# Reading side-chain swaps in a nanobody against a DUF222 domain protein

The target was a DUF222 domain-containing protein from Nocardioides immobilis.

Target sequence: MIRTGIYWQREVYDLARSAYVADLDATPAGPAFFVDWLRCALDEHAARTPEARADRAANLPEVTAGCGFNQMYPLPAGLLEQVKEAITEDRKQLGRASSRSAFAREAVLVAVEAARRRRGGTLPPPNQLPNRRPRRYP

Starting nanobody, numbered sequentially rather than by an antibody scheme: QVQLQESGGGLVEAGGSLRLSCLGSGLSDRRLNMGWFRQAPGKEREFVASITWSGLITNYADSVKGRFTISRDNAKNTVYLQMSSLKPEDTAVYYCAGYQHFDIYVWGQGTQVTVSS

A model of the two together, with the target as the first chain:
Amino acid sequence: MIRTGIYWQREVYDLARSAYVADLDATPAGPAFFVDWLRCALDEHAARTPEARADRAANLPEVTAGCGFNQMYPLPAGLLEQVKEAITEDRKQLGRASSRSAFAREAVLVAVEAARRRRGGTLPPPNQLPNRRPRRYP
Amino acid sequence: QVQLQESGGGLVEAGGSLRLSCLGSGLSDRRLNMGWFRQAPGKEREFVASITWSGLITNYADSVKGRFTISRDNAKNTVYLQMSSLKPEDTAVYYCAGYQHFDIYVWGQGTQVTVSS
């Protein structure tokens, strides 16, 4: 694990927290902590093709610019290499410039939109963690 | 259509080892995260382990940490669960599952694991 800084805009961070809360309720393999949710969001986005990343990014809602903040996360070295490779692929194949933090914010917003679609367009408040109920399986 | 087939279950003495396999078919363009779940008689199905498509991120239930290892071979469309130091309370039907965006949408048929004392 490598401690890694991600620069957040407040709106993006709050959306990520809301999607994390939603996914806690929906998945039994679910992330125990927000950092586990974040790692999965990064992994899924980095595993996409450059075209799939660009398509998903083009359909994201606009996020209000504002004062941001940095937060440190323990991330696997292999995941960081996968992200670096994905950024390089996007630049070389599609001319899309990015950084690790910009890639992370994009990956998070893509995961947020997936959670939103599953819930019919709404997300829970970012600071309310529900009492977790056991998920029933077939 | 995506289908999952488990294998490798059986009877084993306590302290023994087993390796379960989950073969996926119909997966060619789908990059699924995979999980193992288990259901003991009279109990609800519970999470055991998960692995992302990349293989870089794994999660384990507290009850199996240090004893079970999940892995995958994407060239073979196969996910493995190496079980060691088995206990009678590990006795269950073990199910493979595929998911995206934290939602499970495909289950295998299950394979029985029985740990005798």

Every structure and binding outcome here came from computed models of the complex, and nothing was measured.

## Trial 1: H101Y

Swapping H101 in CDR3 for tyrosine made predicted binding stronger than in the starting design. The histidine had rested against the target's A114 and made a backbone hydrogen bond to its R118. Tyrosine gave up that bond but kept A114, added packing against the target's E44 and A111, and hydrogen-bonded to E44 through the backbone and to R48.

The longer ring probably covered the small alanines while carrying its hydroxyl out to a polar partner. A few contacts elsewhere dropped away, including the hydrogen bond from binder T52 to target D43. The H101Y design became the template.

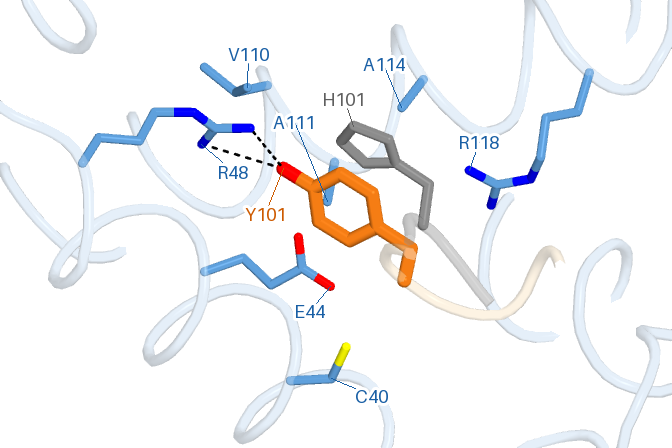
H101Y, with the old side chain in gray, the new one in orange, and target residues including E44, R48, A111 and A114 in blue. In every panel, a dashed line is a polar contact in that particular model; a bond that most other predictions lack is treated as absent in the text.

## Trial 2: R31N and Y101W

With R31N in CDR1 and Y101W in CDR3, predicted binding was much weaker than the template's. R31 had hydrogen-bonded to the backbone of target A47, and Y101 to target R48. The variant had no reliable docking position, so its contacts could not be read. Asparagine has less reach than arginine, and tryptophan is bulkier than tyrosine and lacks its hydroxyl, so either swap could have been responsible.

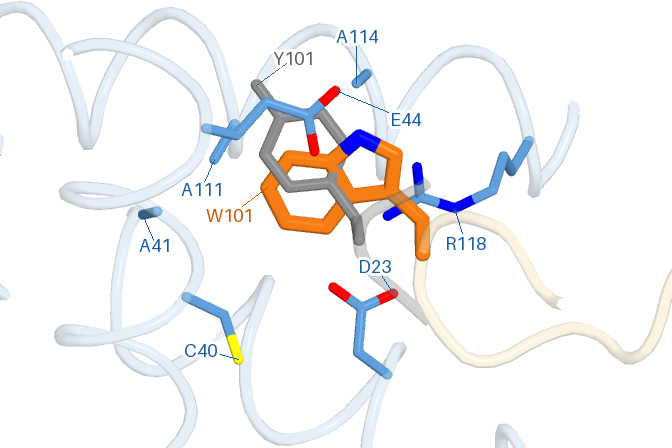
Y101W with target residues including E44, A111, A114 and R118.

## Trial 3: Q100K

The CDR3 swap Q100K left predicted binding essentially unchanged. Glutamine had only grazed the target's E44, whereas lysine packed against it and formed a salt bridge. An exposed ion pair often gains little once the cost of shedding water and fixing a flexible side chain is paid, which may have been the case here. The template kept Q100.

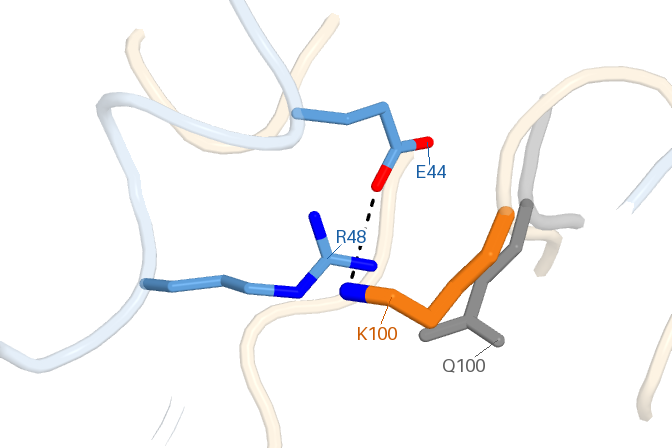
Q100K with target E44 and R48.

## Trial 4: L56R

Predicted binding became far weaker when L56 in CDR2 was swapped for arginine. Leucine had lain against G78 and Q82 on a target helix, and with arginine the complex could not be modelled with confidence. Glycine leaves a shallow patch of helix exposed, which plausibly suited a compact hydrophobic side chain better than a long, charged one.

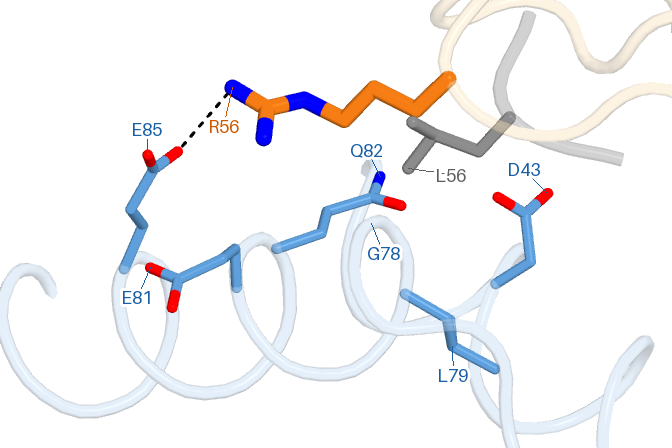
L56R with target residues including G78, L79 and Q82.

## Trial 5: Y101R and F102I

The neighbouring CDR3 swaps Y101R and F102I together gave much weaker predicted binding. R101 formed salt bridges with the target's D23 and E44, but it lost tyrosine's contacts with A111, A114 and R48 and sat near the like-charged R118.

F102 had nestled among target D23, A26, G30, P31, W37 and C40. Of those, isoleucine retained only A26, and otherwise met R118 and R135. The binder also shifted, pulling its L56 off target Q82 and its I104 off target P28. The new salt bridges apparently could not replace the aromatic packing, though the two swaps' effects could not be separated.

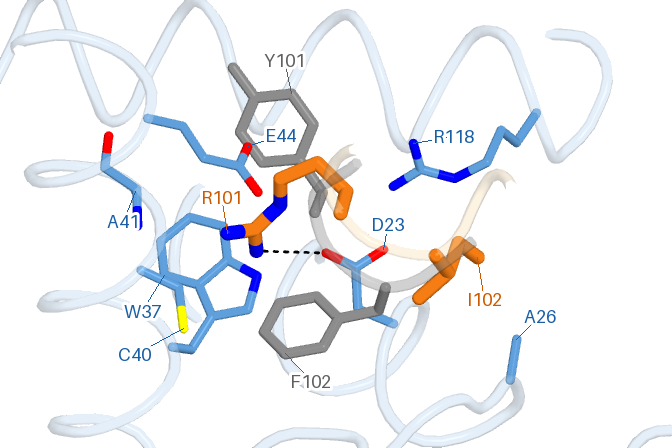
Y101R and F102I with target residues including D23, A26, W37, E44 and R118.

## Trial 6: I104L

I104L, in CDR3, made predicted binding far weaker. Isoleucine had packed against P28 in a target loop, while leucine found no consistent partner. Binder F47 picked up a contact with target A29, which did not compensate. The two side chains are isomers, so shape was the likely issue: isoleucine branches closer to the backbone, perhaps just where the proline lay.

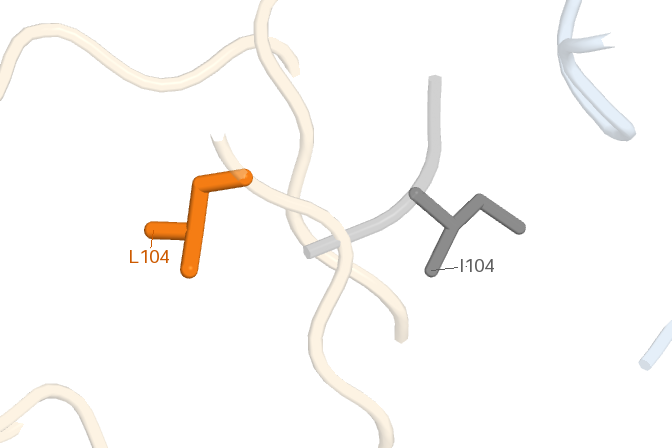
I104L, with the old binder laid onto the new pose and no target residue near enough to draw.

## Trial 7: T52Y and F102V

Combining T52Y in CDR2 with F102V in CDR3 led to much weaker predicted binding. T52 had sat against the target's D43, and F102 had filled the site around its P31, W37 and C40. No trustworthy arrangement emerged for the variant. Tyrosine may have crowded D43, valine may have left the phenylalanine site underfilled, or both.

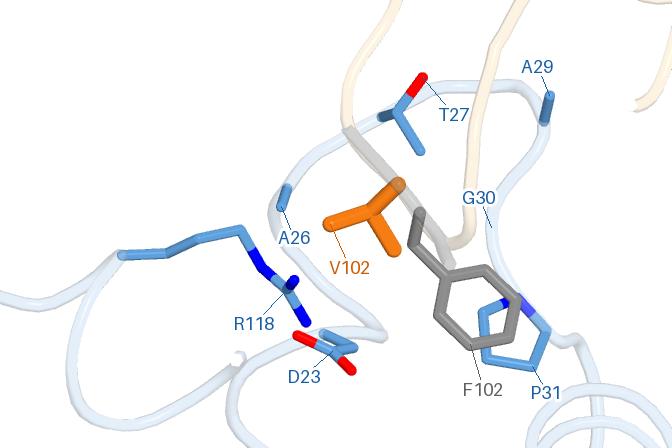
F102V with target residues including D23, A26, G30 and P31.

## Trial 8: T52P and I104H

Predicted binding was far weaker for T52P in CDR2 paired with I104H in CDR3. The template's T52 had touched target D43 and its I104 target P28, but the variant's placement was too uncertain to follow either contact. Proline removes a hydroxyl and constrains the backbone, while histidine puts a polar ring where a hydrocarbon had been. Both were plausible causes.

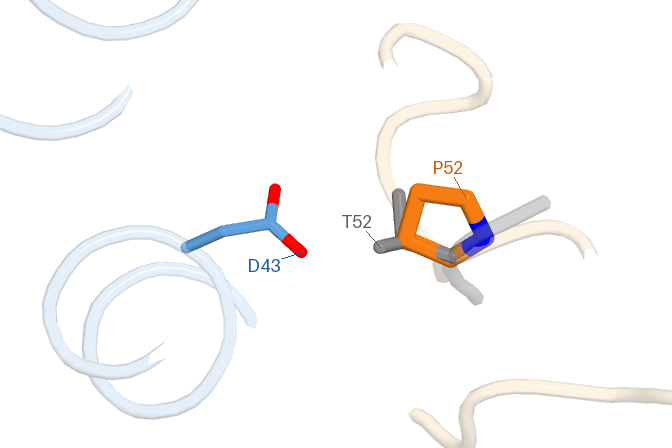
T52P with target D43.

## Trial 9: Y101T

On its own, Y101T in CDR3 left predicted binding much weaker. Threonine kept the backbone hydrogen bond to the target's E44 and also bonded to it through a side chain. However, the packing against E44, A111 and A114 disappeared, along with the bond to R48, and binder L56 lost target Q82. This suggested that position 101 needed enough length to reach across the site, and that bonding to E44 alone was insufficient.

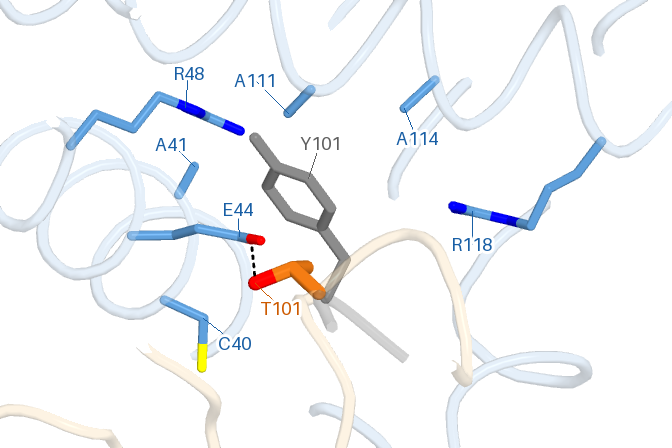
Y101T with target residues including E44, R48, A111 and A114.

## Trial 10: I57N

Swapping I57 in CDR2 for asparagine produced far weaker predicted binding. Isoleucine had packed against the target's R39 and D43, whereas asparagine only brushed D43 and P76. Charged residues have hydrocarbon stems, and isoleucine had probably been covering those. A polar amide seemed a poor substitute, even beside charged neighbours.

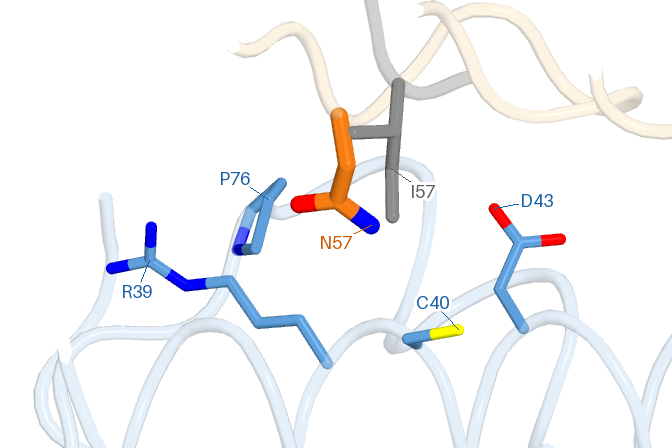
I57N with target R39, C40, D43 and P76.

## Trial 11: N33D and L56K

N33D in CDR1 and L56K in CDR2 made predicted binding much weaker. N33 had hydrogen-bonded to target E44, and L56 had covered target G78 and Q82. The variant did not dock convincingly. Aspartate would replace a hydrogen-bond donor with a negative charge facing E44, and lysine resembled the arginine tried at 56, so neither could be singled out.

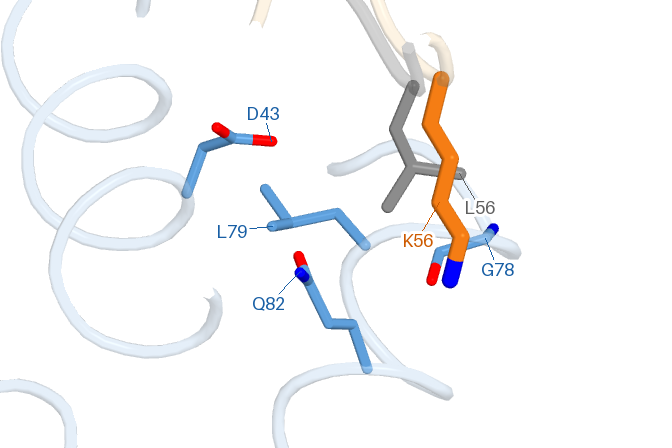
L56K, with the variant laid onto the earlier design's pose, beside target D43, G78, L79 and Q82.

## Trial 12: Q100E

Predicted binding grew stronger with Q100E in CDR3. Glutamate, like the glutamine before it, made only glancing contact with the target's E44. The visible change lay elsewhere, as binder T52 regained its hydrogen bond to target D43. The local contacts did not explain the gain. Q100E joined H101Y in the template.

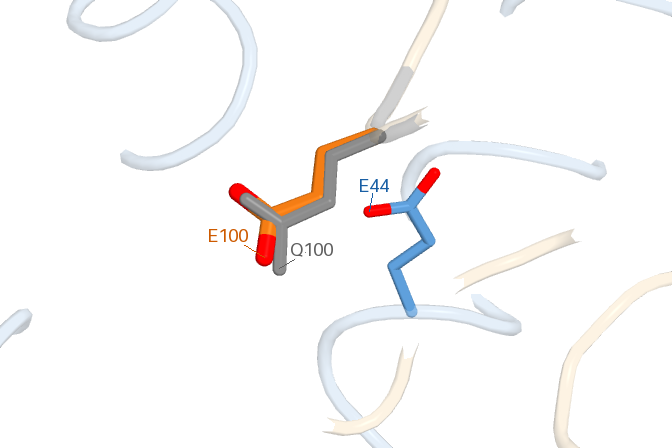
Q100E with target E44.

## Trial 13: Y101E and D103H

Two CDR3 swaps, Y101E and D103H, gave stronger predicted binding than the updated template. Glutamate lost tyrosine's packing against target C40, E44 and A111 but still touched A114. It formed salt bridges with the target's R48 and R56, and backbone hydrogen bonds with E44 and R118. H103 stayed against R118 without the salt bridge that aspartate had made, and binder F37 and Y99 gained contact with target A29.

Reaching the arginine pair may have outweighed having both E100 and E101 near the target's negative E44, but neither swap was tested alone. Both were carried into the template.

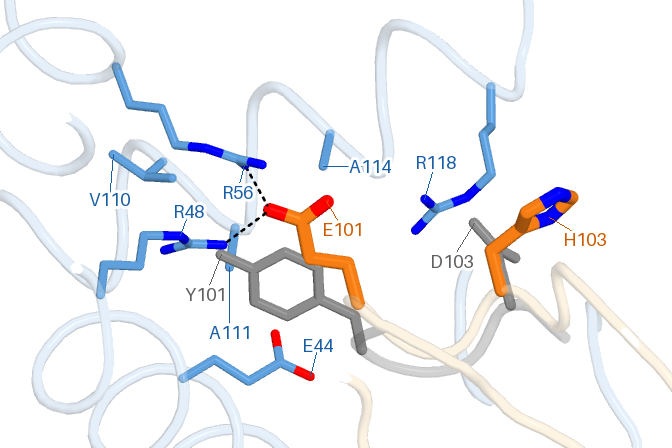
Y101E and D103H with target residues including E44, R48, R56, A114 and R118.

## Trial 14: E101Y and F102Y

With E101Y and F102Y in CDR3, predicted binding stayed about level. Tyrosine at 101 traded the salt bridges for packing against target E44 and A111 and a hydrogen bond to R48. Y102 occupied the same site as phenylalanine, among target D23, G30, P31, W37 and C40, though the backbone bond to T27 was lost.

Position 101 therefore seemed to allow either solution, and 102 to tolerate a hydroxyl, although opposing effects could have cancelled. The template kept E101 and F102.

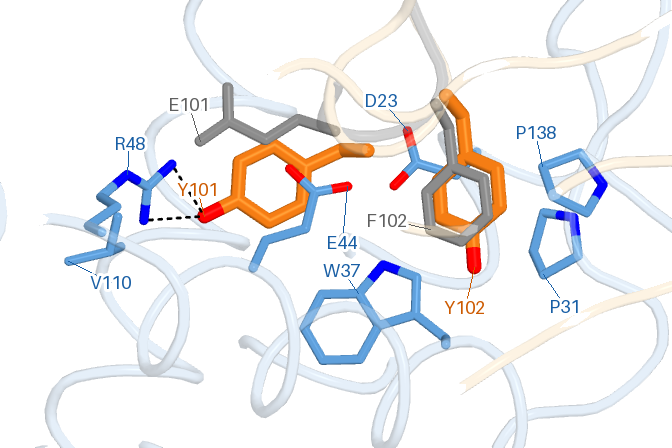
F102Y and E101Y with target residues including D23, P31, W37, E44 and R48.

## Trial 15: N33D and L56W

Pairing N33D in CDR1 with L56W in CDR2 resulted in far weaker predicted binding. Without a dependable model, it was unclear what became of N33's bond to target E44 or L56's packing against target G78 and Q82. Tryptophan may have been too large for that patch, but charge repulsion from D33 could equally have been the cause.

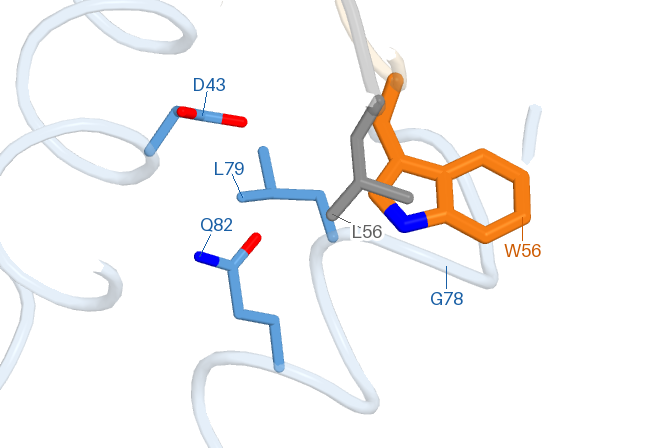
L56W with target D43, G78, L79 and Q82.

## What this target wants from a binder

The best design came from trial 13 and differed from the start by Q100E, H101E and D103H. Its predicted binding was much stronger than the start's, with a confidently modelled interface in which E100 also formed salt bridges with the target's R48 and R56.

Final nanobody: QVQLQESGGGLVEAGGSLRLSCLGSGLSDRRLNMGWFRQAPGKEREFVASITWSGLITNYADSVKGRFTISRDNAKNTVYLQMSSLKPEDTAVYYCAGYEEFHIYVWGQGTQVTVSS

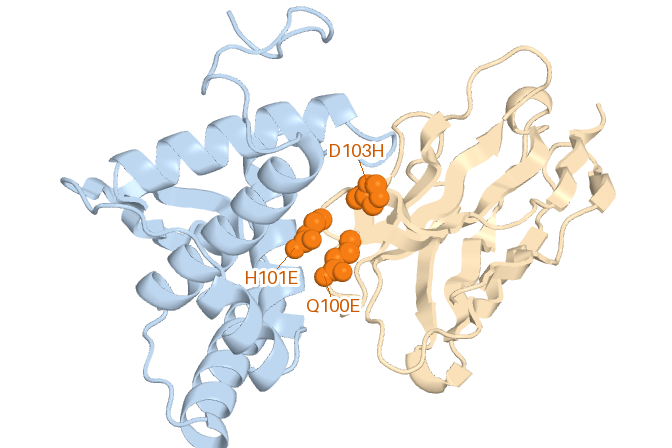
The final complex, with the target in pale blue, the binder in pale orange and the side chains that differ from the start as orange spheres.

In CDR3, the predictions favored glutamate at 100 and a residue at 101, either glutamate or tyrosine, that reached target R48 while touching A114. They also favored an aromatic ring at 102 against target P31, W37 and C40, and isoleucine at 104 against target P28. Histidine at 103 lay against target R118, but its own contribution was unresolved.

In CDR2, the models preferred hydrophobic packing, with L56 over target G78 and Q82 and I57 over target R39 and D43. The binder's polar contacts stayed in place too: T52 and S54 to target D43, N33 to E44, and R31 to the A47 backbone.

The clearest swaps to avoid were L56R, I57N, Y101T and I104L, each of which alone made predicted binding much weaker. Swaps at 31, 33 and 52, and smaller side chains at 102, fared badly only in pairs, so the case against them was less certain. Added positive charge aimed at the target's E44 brought no predicted benefit.